Scientist: The target is DNA polymerase III subunit chi from Sphingosinicella.

Target sequence: MSDALTPVGFYHCTRSRPFDVVPVLAGKAIEAGHRVLVHASHGNELDALDSHLWTYDPGSFLPHGRDNPAVQPVLLSDDFAPANGADLLISVGGKLPGDPAVFARVLYLFDGNDEDSLTAARAHWRALKAREGVQPVYWTQSEKGGWQKAG

Starting minibinder: SEEEEMLRVEKEVKILLWQYVVQVVNERKAAGETGFDEDAVVNSAFDLVTQYIKDYMDEEIVLKHLPLKSLRRIVRKAVKDKIQEEKIEYAKKQ

Colleague: All structures and effects on binding here are computed predictions, not measurements.

Scientist: What does W18V do? In the binder's first helix, Trp18 rests against target Phe61, Pro63 and Pro73 and hydrogen-bonds to the Val71 backbone.

Colleague: It scores below the starting design, which remains our template. The variant cannot be placed reliably on the target. Valine is probably too small to span those residues, and its side chain offers no hydrogen bond.

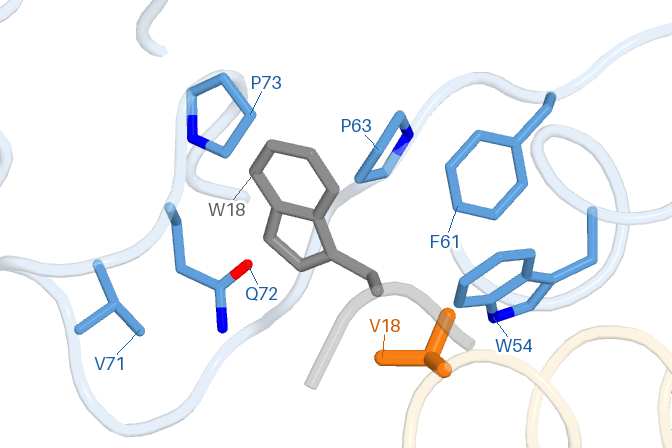
W18V, with the old side chain gray, the new one orange, and target Trp54, Phe61, Pro63, Val71, Gln72 and Pro73 blue. Throughout, dashed lines are the polar contacts of just the one model drawn; some don't hold up in repeat predictions, and the text doesn't count them.

Scientist: And W18I+K77L? That replaces the same tryptophan along with binder Lys77, which grazes target Phe61 from helix 4.

Colleague: The pair is predicted to be deleterious, again with an uncertain binding arrangement. The substitutions cannot be separated, though losing the broad indole ring would explain both variants.

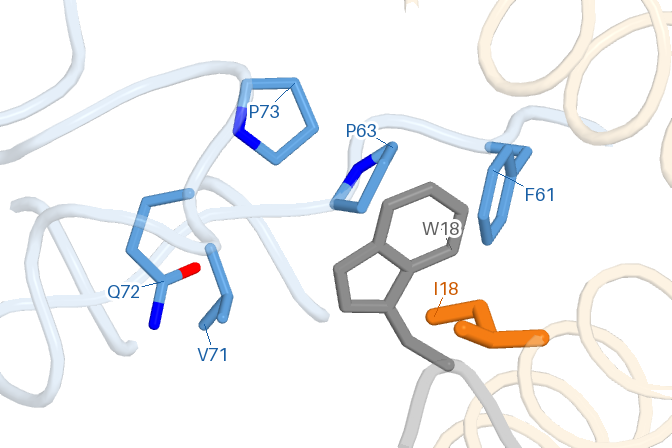
W18I beside target Phe61, Pro63, Val71 and Pro73.

Scientist: What about I15Q, where Ile15 in helix 1 lies against target Trp54?

Colleague: It is expected to enhance affinity and joins the template. Gln15 still touches Trp54, and binder Lys11 gains packing against target Ser51. A side chain without isoleucine's branch near the backbone may let this stretch of helix settle better.

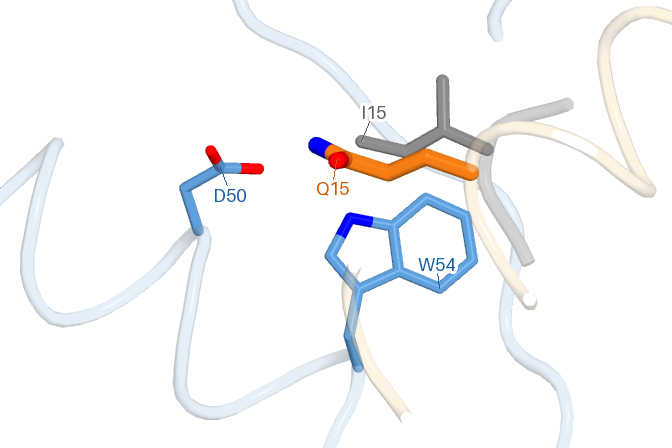
I15Q with target Asp50 and Trp54.

Scientist: In helix 4, Ile74 contacts target Phe61. How does I74M fare?

Colleague: It scores about level with the template, so Ile74 stays. Methionine only brushes target Pro58, which suggests that this position's contact with Phe61 is dispensable.

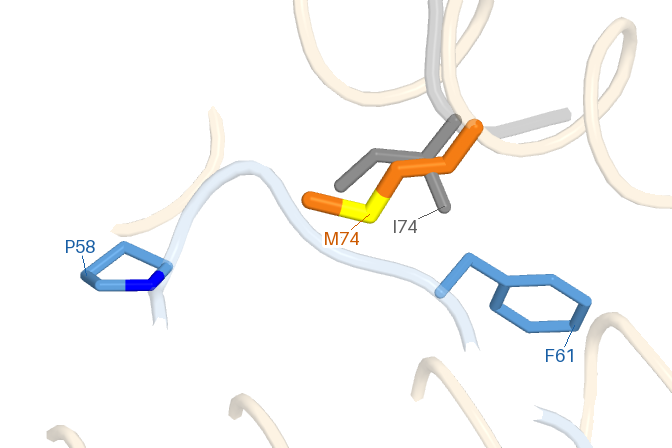
I74M with target Pro58 and Phe61.

Scientist: Glu10 in helix 1 leans on target Thr55. What happens with E10S?

Colleague: That is expected to reduce affinity and is set aside. Serine makes only glancing contact with target Trp54 and Pro58, and is probably too short to replace the glutamate's packing.

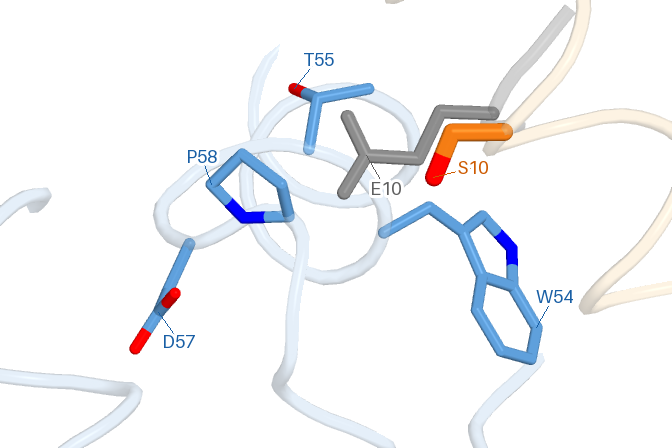
E10S near target Trp54, Thr55, Asp57 and Pro58.

Scientist: And I88S, where Ile88 in helix 4 sits against target Gly33?

Colleague: The prediction is neutral, and the template keeps isoleucine. Serine has no consistent contact with the target, so the packing at Gly33 seems to contribute little.

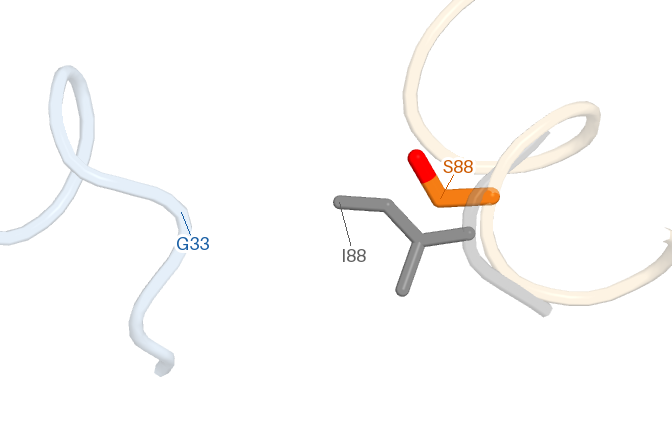
I88S beside target Gly33.

Scientist: What about K14R? Lys14 in helix 1 hydrogen-bonds to the target backbone at Trp54, Asp57, Pro58 and Ser60, while lying against Trp54 and Phe61.

Colleague: It scores far below the template, and no dependable placement emerges. Lysine's compact ammonium group probably fits a cluster of backbone carbonyls. Arginine keeps the charge, but its wide, flat guanidinium group donates hydrogen bonds in a different geometry.

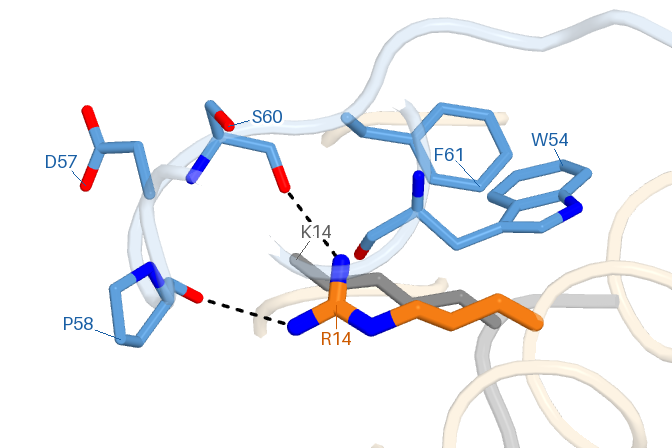
K14R among target Trp54, Asp57, Pro58, Ser60 and Phe61.

Scientist: One turn away, binder Lys11 hydrogen-bonds to target Ser51 and contacts both it and Trp54. What does K11N do?

Colleague: Affinity is expected to fall, and the modelled complex is too uncertain to assign contacts. Asparagine is polar, but may lack the reach to meet Ser51 while covering Trp54.

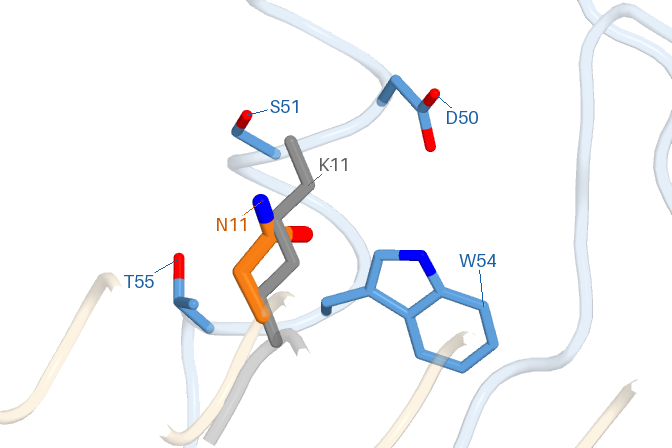
K11N with target Asp50, Ser51, Trp54 and Thr55.

Scientist: How about K11L, at that same contact with target Ser51 and Trp54?

Colleague: Leucine also scores below the template, with no trustworthy placement, so Lys11 stays. Together these variants suggest that the site favors a long side chain with a positive, hydrogen-bonding tip.

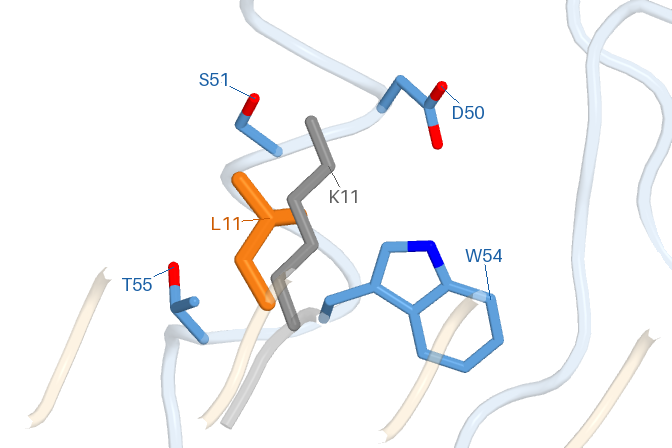
K11L with target Asp50, Ser51, Trp54 and Thr55.

Scientist: Binder Gln15 rests on target Trp54. What does Q15M change?

Colleague: It is predicted to be neutral, and glutamine remains. Methionine keeps the Trp54 contact, while binder Lys77 loses its packing against target Phe61. Since methionine does about as well as glutamine, flexibility or shape may matter more here than polarity.

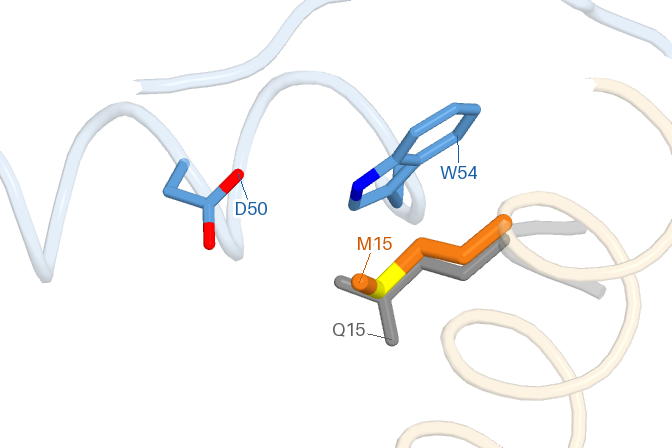
Q15M beside target Asp50 and Trp54.

Scientist: And L7F? Leu7 in helix 1 touches target Thr55.

Colleague: Expected affinity hardly changes, so Leu7 is retained. Phenylalanine meets the same threonine, and binder Lys11 loses its packing on target Ser51. The larger ring seems to fit without finding another partner.

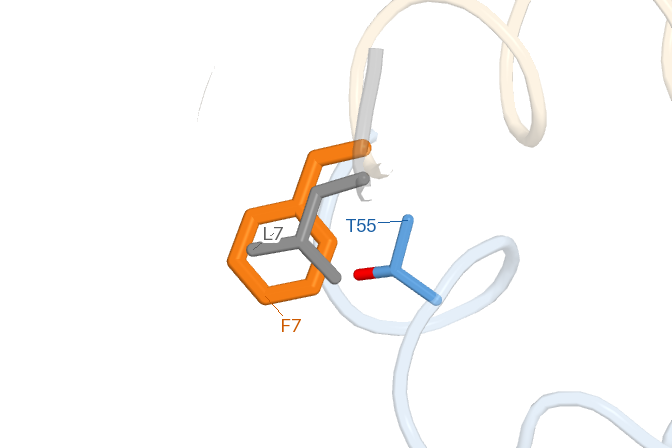
L7F next to target Thr55.

Scientist: What about E10L, replacing the binder glutamate that lies against target Thr55?

Colleague: This variant scores far above the template and takes its place. Leu10 packs against target Pro58. A nonpolar side chain probably suits the proline ring and avoids partly burying a charge. Serine removes the charge too yet scores lower, so hydrophobic bulk appears to matter.

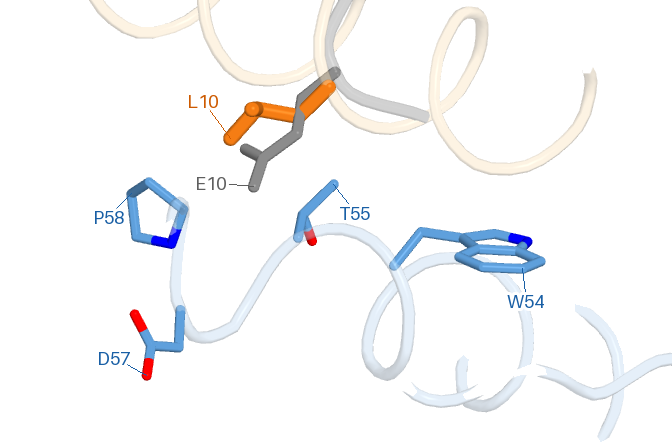
E10L near target Trp54, Thr55, Asp57 and Pro58.

Scientist: How does I74L+D81I do? In helix 4, Ile74 contacts target Phe61, and Asp81 just skims target Phe61 and Pro63.

Colleague: The pair is predicted to be strongly beneficial, and both substitutions enter the template. Leu74 lies against target Gly59, and Ile81 against target Ile30 and Pro63. Two hydrogen bonds to the target backbone also appear, from binder Lys77 to Gly59 and from binder Gln84 to Glu31. Replacing a carboxylate beside a nonpolar patch is a plausible reason, but neither substitution appears alone, so the credit belongs to the pair.

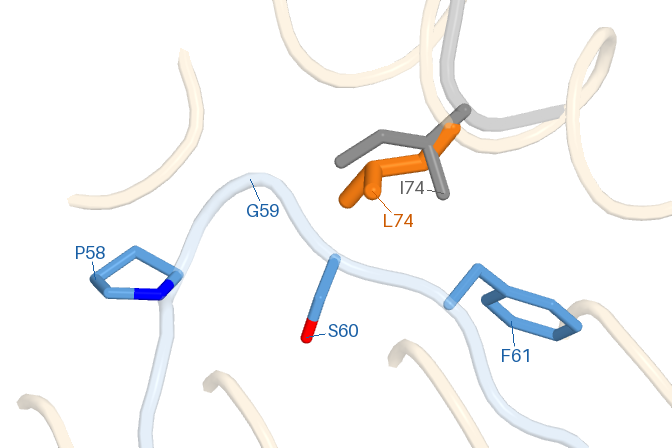
I74L with target Pro58, Gly59, Ser60 and Phe61.

Scientist: What of L7F+K11R? Binder Leu7 touches target Thr55, while binder Lys11 now has a salt bridge to target Asp50, a hydrogen bond to Ser51 and contact with Trp54.

Colleague: It scores about the same as the template and is not carried forward. Phe7 still meets Thr55. Arg11 lies against Ser51 and Trp54, without the salt bridge or hydrogen bond. At least in this pairing, another long, positive side chain seems acceptable at position 11.

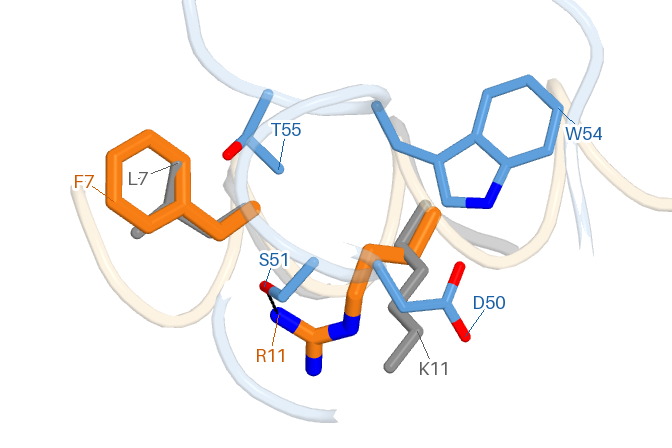
L7F+K11R with target Asp50, Ser51, Trp54 and Thr55.

Scientist: And E85D? Glu85 in helix 4 forms a salt bridge with target Arg35 and touches target Pro73.

Colleague: It is expected to reduce affinity sharply, so Glu85 stays. Asp85 holds no stable contact, and the binder shifts. Its Trp18 gains packing on target Trp54 and Gln72, plus a hydrogen bond to Gln72. Meanwhile, binder Leu10 and Leu17 lose their contacts with target Thr55 and Phe61, respectively, and binder Lys11 loses its hydrogen bond to target Ser51. Aspartate, one methylene shorter, probably cannot reach Arg35 from the original position.

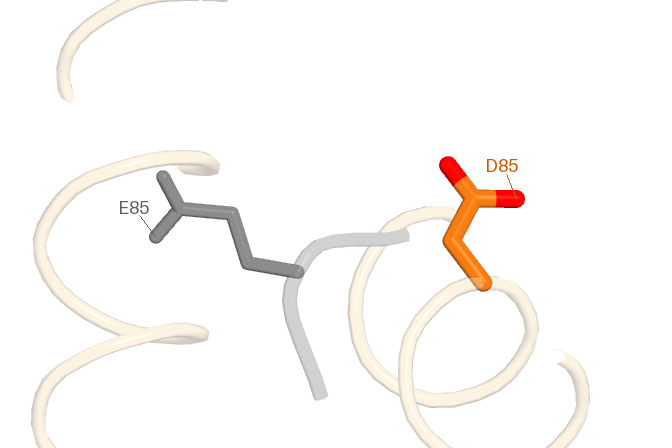
E85D, with the old binder superimposed on the variant's pose.

Scientist: Which design ranks best overall?

Colleague: The one carrying E10L+I15Q+I74L+D81I. It scores far above the start, and its interface is predicted with confidence.

Final sequence: SEEEEMLRVLKEVKQLLWQYVVQVVNERKAAGETGFDEDAVVNSAFDLVTQYIKDYMDEEIVLKHLPLKSLRRLVRKAVKIKIQEEKIEYAKKQ

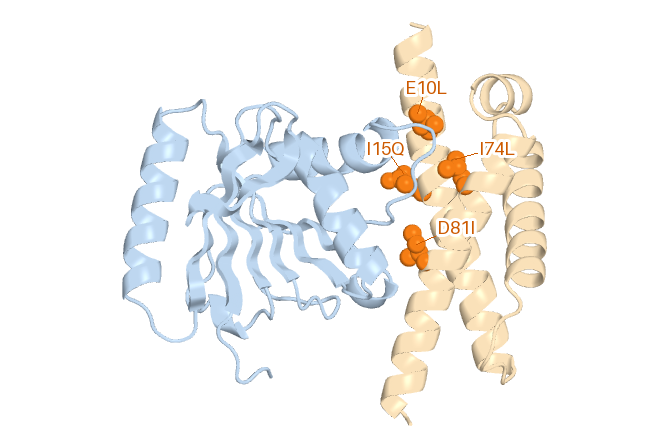
The final complex, with the target pale blue, the binder pale orange and side chains that differ from the start as orange spheres.

Scientist: So what does this target want from a binder?

Colleague: The predictions favor two helices covering the target's surface around Trp54, Pro58, Phe61 and Pro63, held by polar side chains of the right length. On binder helix 1, that means lysine at 14 for the target's backbone carbonyls, tryptophan at 18, and a long, positive residue at 11 near target Asp50 and Ser51. Leucine suits position 10, and flexible glutamine or methionine suits 15.

On helix 4, they favor glutamate at 85 to reach target Arg35, and leucine at 74 together with isoleucine at 81. Binder positions 7 and 88 look more tolerant, accepting phenylalanine and serine, respectively.

They argue against smaller aliphatic residues at 18, serine at 10, and asparagine or leucine at 11. Above all, they disfavor arginine at 14 and aspartate at 85, which preserve the charge but change its shape or reach.